# Fitting a minibinder to a bS18 acetyltransferase

How does a small protein settle against a surface where greasy side chains lie among charges and exposed backbone? It has to cover the nonpolar parts while compensating polar groups for the water they lose. The target posing this problem is [ribosomal protein bS18]-alanine N-acetyltransferase from an unclassified Acidobacteriota bacterium.

Target sequence, possibly one domain of the protein: MGRDDVTHGIRLATATDVGAILELEHSSPAAAHWKQADYERAITQPERLVLVAERQSKLVGFLVASTATAEWELENIAVSAMAKRQGIGRTLLLALIDSARKAKATEIRQEIRASNTAAQKLGLSLGFLDEGRRPNYYQNPTEDALLFKYLPSKG

Starting minibinder, 72 residues: MSALSPSQQAQAREFFSEQLGRPVSEEAFQQFLRENREDLSELSSGERLTRSDYIYLILFRRRIYALLRAQD

Modelled complex:
Amino acid sequence: MGRDDVTHGIRLATATDVGAILELEHSSPAAAHWKQADYERAITQPERLVLVAERQSKLVGFLVASTATAEWELENIAVSAMAKRQGIGRTLLLALIDSARKAKATEIRQEIRASNTAAQKLGLSLGFLDEGRRPNYYQNPTEDALLFKYLPSKG
Amino acid sequence: MSALSPSQQAQAREFFSEQLGRPVSEEAFQQFLRENREDLSELSSGERLTRSDYIYLILFRRRIYALLRAQD
């Protein structure tokens, strides 16, 4: 892919991004912990969308979404601690929402740690709706997941 | 009849070849355009595909792969 606007760019991940994706994930306590092979597989799977955010040729965030059905699921997201106040998470989610709208997805689901109030607030600000919770869903530490859903047709 | 310009078609065909790790034949690509005409109207107009266009196009990876396999 020959496209690059490194100051604002969200783009598709490639296999060469996996090392940086792992570093971002390992540095993010709220991110799901996937193995290298899981990311390598996700990038090539037709049922998954993997996006990266770049600033000045450096990866500062990523997300992984399942697109296997019309009900999409945000499976993992992480943003560099140094870039958190620069709106990278918002930009990643907006790119996912744009893709979901074009694909006519019926929803995007997301599960967030109950303690991660910043991610909850970001989702709510983008129009994700509170759908409930799963008790003791997360480990290390044990914690509830809050469930959110975005409806692309409703905006 | 495709909404994509000839330049956009070349870009998309090359993109899918890269994603699949093999050349996408002109026949498979033209069939893909015909079968997905309505969905592909969501792509931007102009001479170049945008980053947002590629994020949308990747969702069709399975469909074009199936067309290639049918021609093998």
């Amino acid at each position: 892919m020959g496209r690059d606007d490194v100051t604002h760019g969200i783009r598709l991940a490639t296999a060469t991004d996996v090392g940086a994706i792992l570093e971002l994930e390992h540095s993010s306590p709220a991110a799901a912990h996937w193995k290298q092979a899981d990311y390598e597989r996700a990038i090539t799977q037709p049922e998954r969308l993997v996006l990266v955010a770049e600033r000045q040729s450096k990866l500062v965030g990523f997300l992984v979404a399942s697109t296997a059905t019309a009900e999409w699921e945000l499976e993992n997201i992480a943003v560099s601690a140094m870039a958190k106040r620069q709106g990278i998470g918002r930009t990643l989610l907006l790119a996912l929402i744009d893709s979901a709208r074009k694909a006519k997805a019926t929803e995007i689901r997301q599960e967030i740690r109950a303690s991660n109030t910043a991610a909850q607030k970001l989702g709510l600000s983008l129009g994700f709706l509170d759908e409930g919770r799963r008790p003791n869903y997360y480990q290390n530490p044990t914690e509830d997941a809050l469930l959110f859903k975005y409806l692309p047709s409703k905006g | 009849m495709s909404a994509l310009s000839p330049s956009q078609q070349a870009q998309a065909r090359e993109f899918f070849s890269e994603q699949l790790g093999r050349p996408v034949s002109e026949e498979a690509f033209q069939q893909f355009l015909r079968e997905n005409r309505e969905d592909l109207s969501e792509l931007s107009s102009g001479e170049r595909l945008t980053r947002s266009d590629y994020i949308y196009l990747i969702l069709f990876r399975r469909r074009i792969y199936a067309l290639l396999r049918a021609q093998d």

All structures and binding outcomes here are computed, not measured.

The binder initially meets the target mainly through helix 3, with further contacts from helix 1 and a loop. Each variant is built on, and compared with, the working design, meaning the best so far. Changes always refer to binder residues.

## Variant 1: Y56D

Suppose someone swaps in Y56D. Is that an upgrade for predicted binding?

Prediction: No, a large downgrade. Binder Y56, on helix 3, lies against target K102 and A103 and hydrogen-bonds to the K102 backbone. Aspartate offers a complementary charge but lacks the ring and its reach, which may matter in this starting arrangement. The variant cannot be placed reliably on the target.

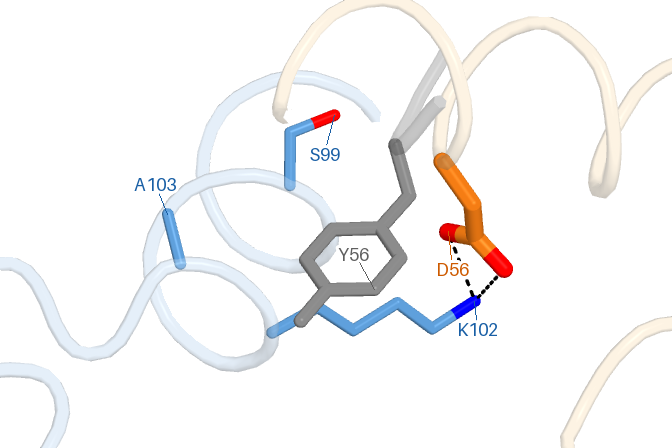
Y56D beside target S99, K102 and A103, with the old side chain gray, the new one orange and target residues blue. Only one of the repeated predictions is pictured each time, with dashes for its possible hydrogen bonds; the text counts only contacts that most of the models share.

## Variant 2: I55F and Y56D

Could I55F with Y56D boost modelled binding?

Prediction: No, it likely reduces binding greatly. Binder I55 nestles among target L12, L49 and L51. A rigid phenyl ring might crowd these leucines, but no dependable complex emerges, and Y56D alone already causes a large drop.

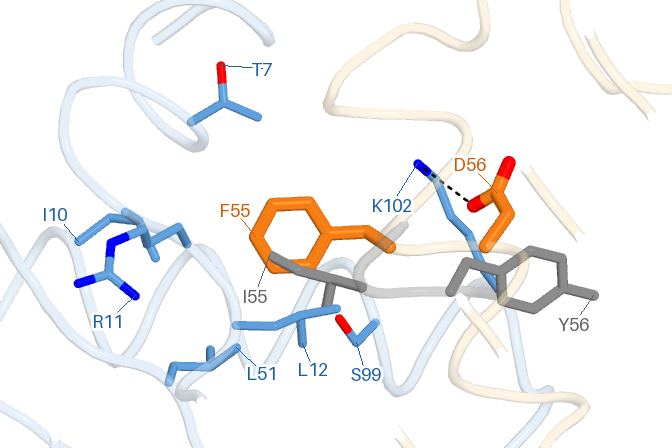
I55F and Y56D near target I10, R11, L12, L51 and K102.

## Variant 3: I58M and L59A

How does I58M with L59A compare with the working design in expected affinity?

Prediction: It falls far short. On helix 3, I58 touches target L12, while L59 rests on target T67 and W72. Methionine is more flexible and alanine much shorter, so either could loosen the nonpolar fit. The variant's position on the target is uncertain.

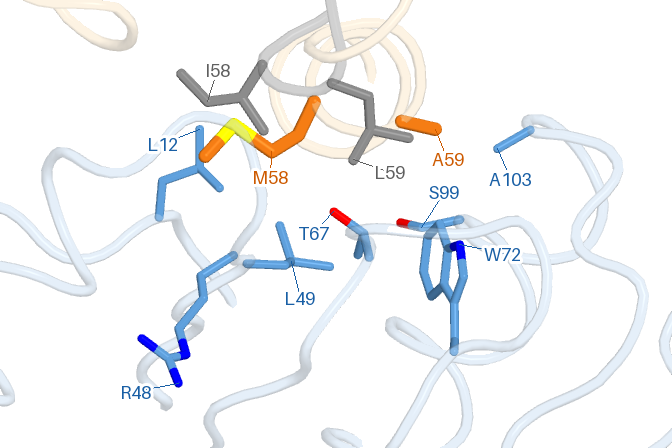
I58M and L59A near target L12, L49, T67 and W72.

## Variant 4: Q11N and E18Q

Is Q11N with E18Q enhancing, neutral or detrimental for computed affinity?

Prediction: Strongly detrimental. These helix 1 changes shorten one side chain and neutralize another, and the binder no longer docks convincingly. Neither original residue touches the target consistently, so the contacts do not explain the result.

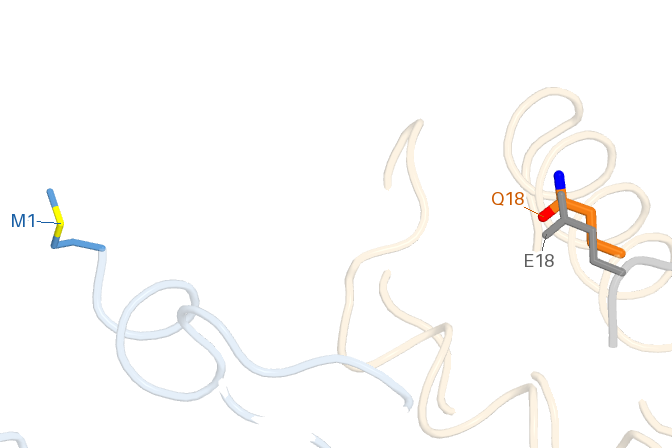
E18Q with target M1.

## Variant 5: F15Y

Suppose F15Y goes in. Would predicted binding get an upgrade?

Prediction: No, a steep downgrade. F15 reaches from helix 1 to target L12. Tyrosine adds a hydroxyl that may be costly to bury beside a leucine, though there is no trustworthy model of the new contacts.

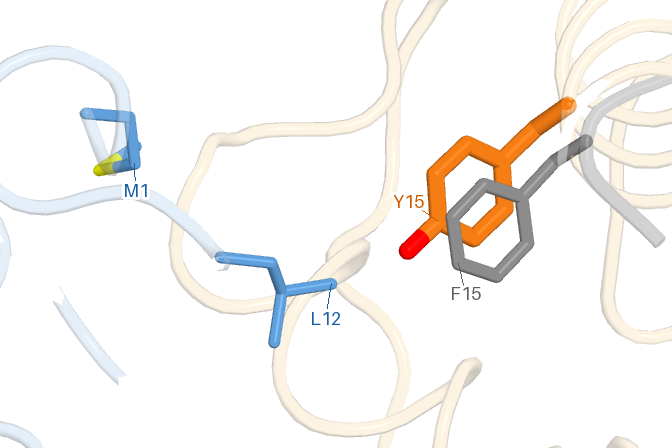
F15Y with target M1 and L12.

## Variant 6: E42R and S52K

Could E42R with S52K strengthen the binder's modelled hold?

Prediction: No, it likely weakens it sharply. Binder loop residue E42 touches target K102 and forms a salt bridge with target K104, while binder S52 hydrogen-bonds to target D98 and K102. The variant finds no convincing placement, plausibly because the new positive charges face lysines.

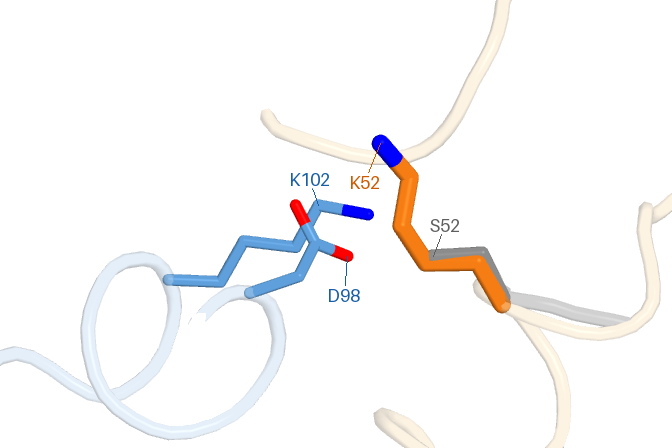
S52K near target D98 and K102, with the variant laid onto the earlier design's pose.

## Variant 7: R51D

How does R51D measure up to the working design in predicted affinity?

Prediction: It outperforms it. R51, on helix 3, forms a salt bridge with target E54 but also lies against target R11, another positive residue. Aspartate keeps the R11 contact and probably suits that neighbour's charge better.

The binder also shifts. Its I55 gains target R11, its L59 reaches target A103, and its R61 hydrogen-bonds to the target R48 backbone. In exchange, binder E42, I55 and Y56 lose packing against target K102, L49 and A103, respectively. R51D is carried forward.

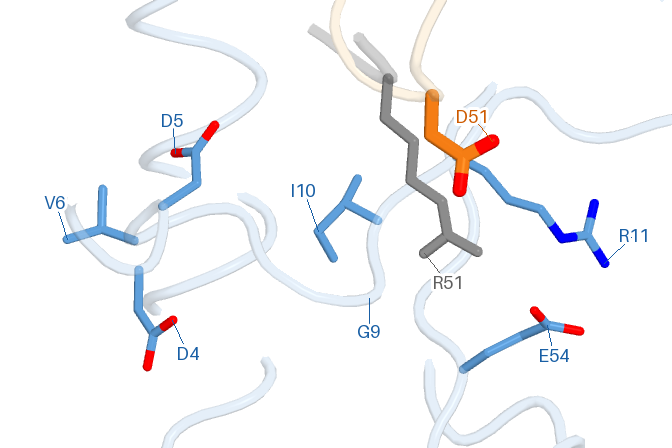
R51D among target D4, D5, I10, R11 and E54.

## Variant 8: I58S and R61K

How should I58S with R61K be classed for modelled affinity: enhancing, neutral or detrimental?

Prediction: Detrimental. Binder S58 still touches target L12. Binder R61, however, hydrogen-bonds to the backbone of target T44, Q45 and R48, and lysine keeps only the Q45 bond. Binder L59 also leaves target A103. The lost bonds are a plausible cause, but this pairing isolates neither change.

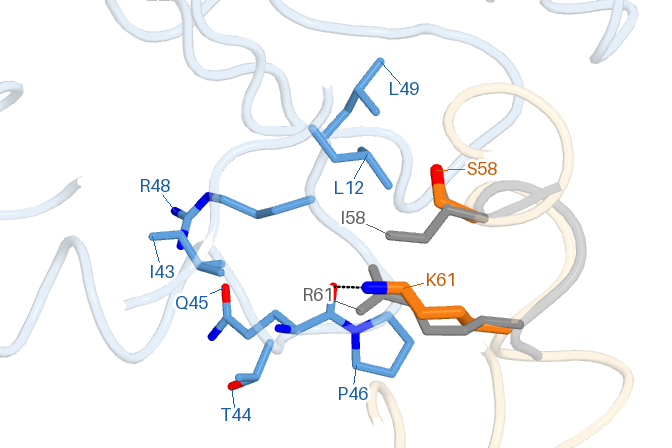
I58S and R61K near target L12, T44, Q45, P46 and R48.

## Variant 9: Y56D and R61K

Suppose Y56D and R61K arrive together. Is that an upgrade for expected binding?

Prediction: No, a major downgrade. Binder D56 keeps tyrosine's contact with target K102 and forms salt bridges with target R3 and K102, but sits near the target's negative D98. Binder K61 retains only the backbone bond to target T44. Repulsion and lost hydrogen bonds may together outweigh the new bridges.

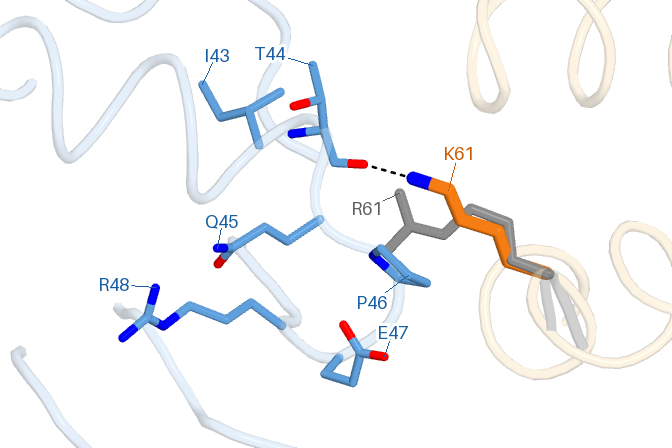
R61K beside target T44, Q45, P46 and R48.

## Variant 10: D51A and R62N

Could D51A with R62N boost computed binding?

Prediction: No, it likely reduces binding. Binder A51 only grazes target I10 and R11, giving up aspartate's charge and firmer R11 contact. Binder N62 settles against target P46, which arginine merely brushes. Binder E42 and I55 regain target K102 and L49, while binder L59 loses target A103. Removing the acid may be the cost, though either change could contribute.

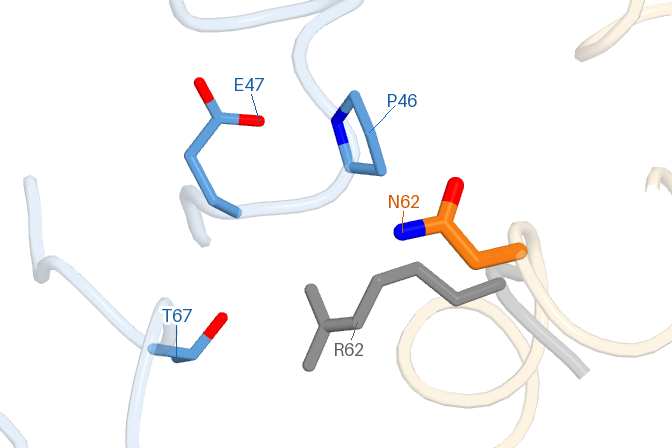
R62N with target P46, E47 and T67.

## Variant 11: R61K

How does R61K alone compare with the working design in modelled affinity?

Prediction: It falls short. Lysine still rests on target P46 and bonds to the backbone of target I43, T44 and Q45, and binder R62 gains a bond to the target A68 backbone. The link to target R48 disappears, however. Arginine's broad, flat guanidinium group probably spans this stretch of backbone better than lysine's compact amine.

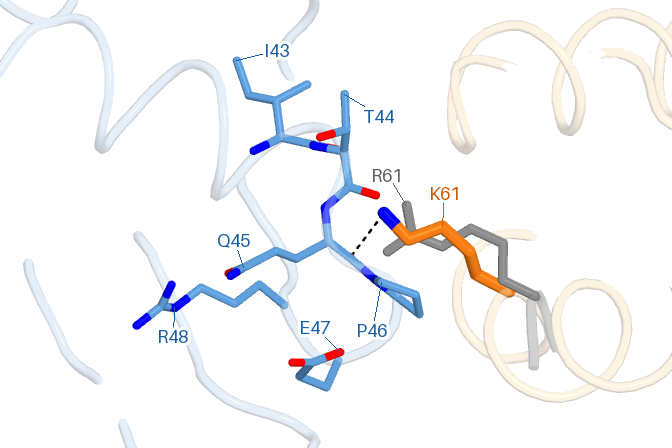
R61K alongside target I43 through R48.

## Variant 12: L20S and I58S

Is the predicted effect of L20S with I58S on affinity enhancing, neutral or detrimental?

Prediction: Enhancing. Position 20, on helix 1, has no consistent target contact before or after, and binder S58 preserves the contact with target L12. Binder R62 gains a bond to the target A68 backbone and binder Y65 meets target P46, although binder L59 loses target A103. Smaller side chains may let helix 3 settle differently. Both changes are kept, with the credit unresolved.

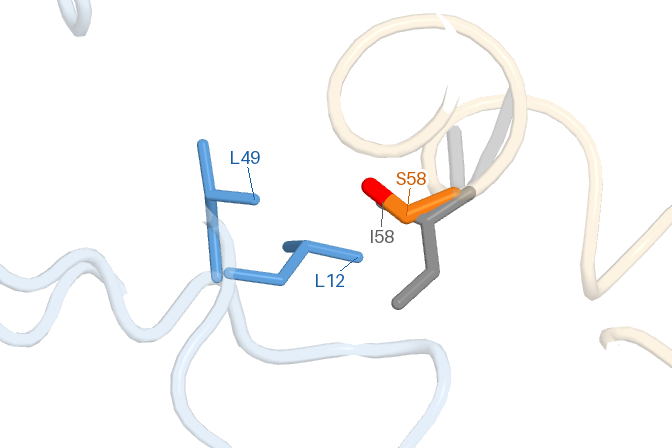
I58S with target L12 and L49.

## Variant 13: Q19L and S52R

Suppose someone introduces Q19L and S52R. Would that upgrade modelled binding?

Prediction: No, a downgrade. Binder position 19 loses a faint contact with target I43. Binder S52 now only brushes target T7, whereas arginine forms a salt bridge with target D98 but approaches the target's positive K102. Binder R62 also loses target P46 and A68. These costs may exceed the bridge's benefit.

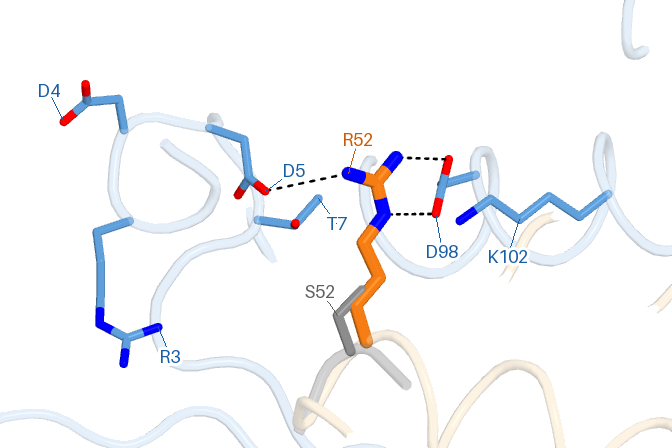
S52R near target R3, T7, D98 and K102.

## Variant 14: F15L

Could F15L boost predicted affinity?

Prediction: No, it likely lowers it. Leucine scarcely reaches target L12, where phenylalanine makes solid contact, and binder R62 loses its bond to the target A68 backbone. Being hydrophobic seems insufficient here without enough reach.

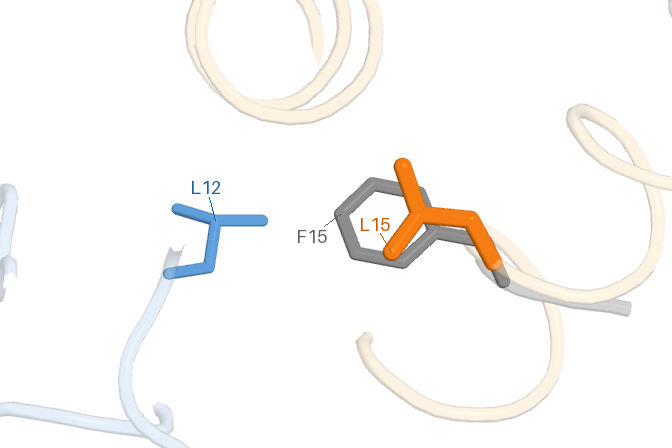
F15L beside target L12.

## Variant 15: L43Q

Where does L43Q stand against the working design in expected affinity?

Prediction: It matches it closely. Binder loop residue L43 has no lasting target contact, and glutamine only skims target R3, apparently adding little. The working design keeps leucine.

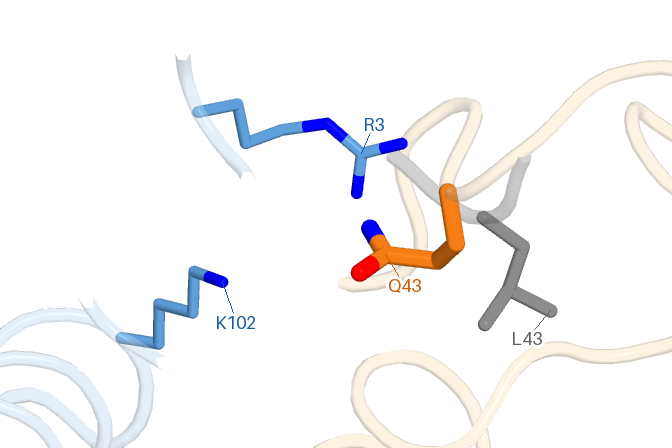
L43Q with target R3 and K102.

## Variant 16: F15W and I55P

Which describes F15W with I55P for computed affinity: enhancing, neutral or detrimental?

Prediction: Severely detrimental. Binder F15 touches target L12, and binder I55 sits against target I10, R11, L12 and L51. The variant has no reliable bound arrangement. Proline lacks the backbone NH that a helix uses for hydrogen bonding and may distort helix 3, though tryptophan's effect is not isolated.

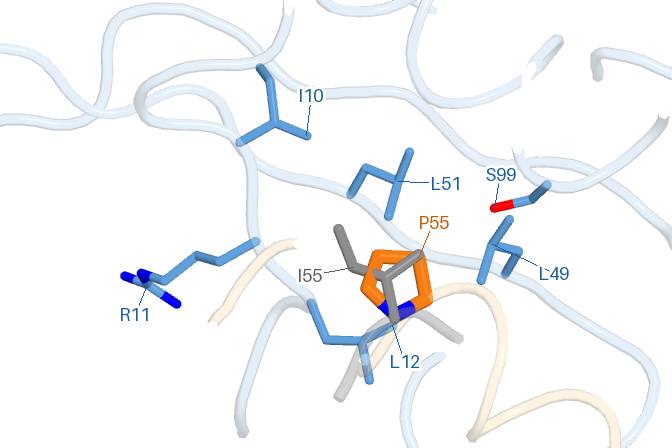
I55P among target I10, R11, L12, L49 and L51.

## Variant 17: F15W and Y56D

Suppose F15W is paired with Y56D. Is that an upgrade for predicted binding?

Prediction: Yes, an upgrade. Binder W15 maintains the aromatic contact with target L12. Binder D56 stays against target K102 and adds a salt bridge to it. Meanwhile, binder L59 gains target L49 and A103, and binder F60 also reaches that alanine.

Y56D appears in three much poorer variants, so context evidently matters. Unlike in variant 9, no close approach to target D98 appears, and binder R61 is intact. Tryptophan or the previously adopted changes may also help. Both changes join the working design.

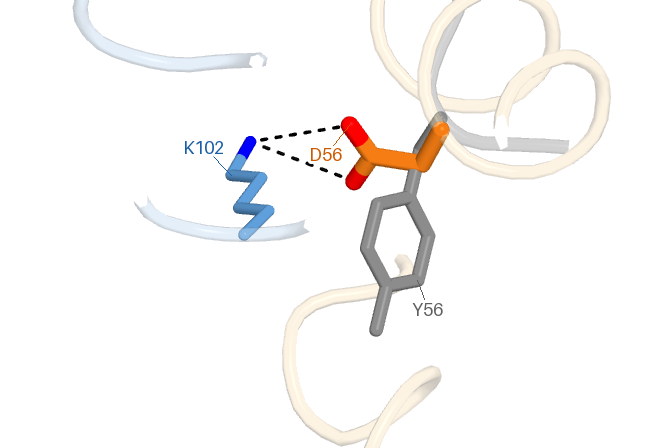
Y56D beside target K102.

## Variant 18: D39P and S44T

Could D39P with S44T boost modelled binding?

Prediction: No, it likely reduces binding. Proline removes the salt bridge from D39, on helix 2, to target K104, while binder position 44 has no regular contact either way. Binder E42 loses target R101 and K102, binder L59 loses target L49, and binder D56 nears target D98. A disturbed helix could account for this, although threonine may share the blame.

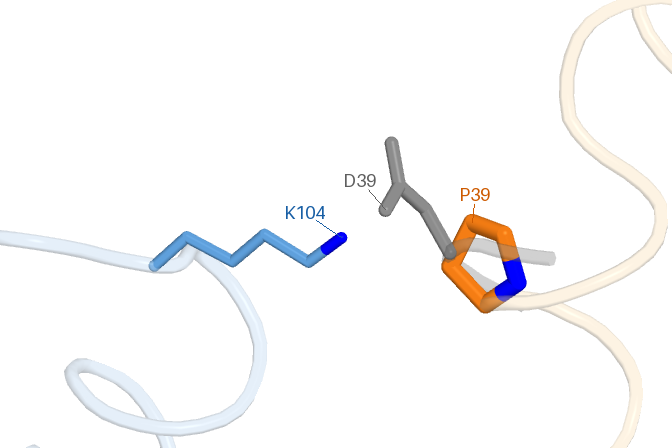
D39P with target K104.

## Variant 19: L43A

How does L43A compare with the working design in predicted affinity?

Prediction: It falls far short. Neither side chain steadily touches the target, yet the binder shifts, parting its E42 from target R101 and K102 and its L59 from target L49. Given the earlier tolerance of glutamine, this loop may need a sizeable side chain for internal support.

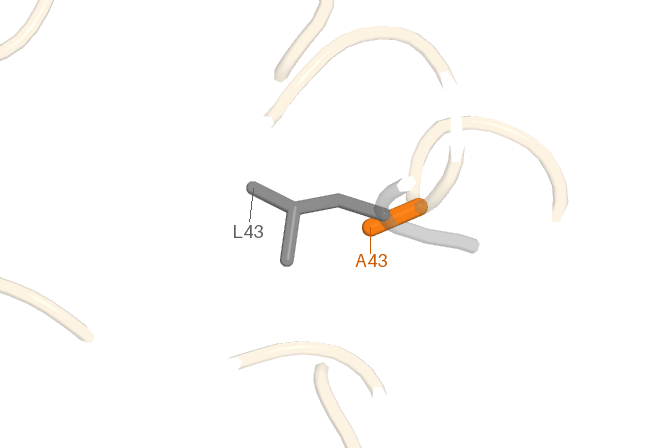
L43A, with the old binder laid onto the new pose and no target residue close enough to draw.

## Which design comes out ahead?

Variant 17 is the overall best, carrying F15W, L20S, R51D, Y56D and I58S. It is predicted to bind far better than the start, with a confidently modelled interface.

Final sequence: MSALSPSQQAQAREWFSEQSGRPVSEEAFQQFLRENREDLSELSSGERLTDSDYIDLSLFRRRIYALLRAQD

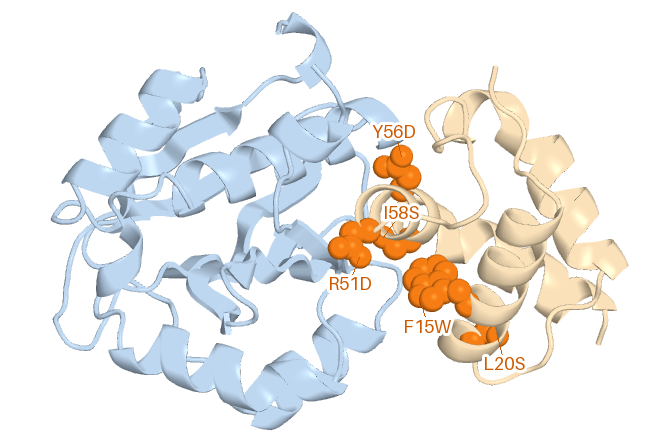
The whole final complex, with the target pale blue, the binder pale orange and side chains that differ from the start as orange spheres.

## What does this target want from a binder?

The predictions favor a hydrophobic centre, with binder I55 against target I10, R11, L12 and L51, and binder L59 against target L49, W72 and A103. Target L12 also takes phenylalanine or tryptophan at binder position 15, while serine suffices at 58.

At one edge, they favor arginine at binder position 61 to hydrogen-bond with the backbone around target P46, accompanied by binder R62 and Y65. Elsewhere they favor acids facing the target's positive residues: binder D51 by target R11, binder D39 by target K104, and binder E42 by target R101. Binder D56 pairs with target K102, but appears in an improved design only alongside the other final changes.

The predictions disfavor tyrosine or leucine at binder position 15, lysine at 61 and alanine at 43. Evidence from paired changes also counts against positive charges near target K102, a trimmed side chain at binder position 59, and proline in the contacting helices.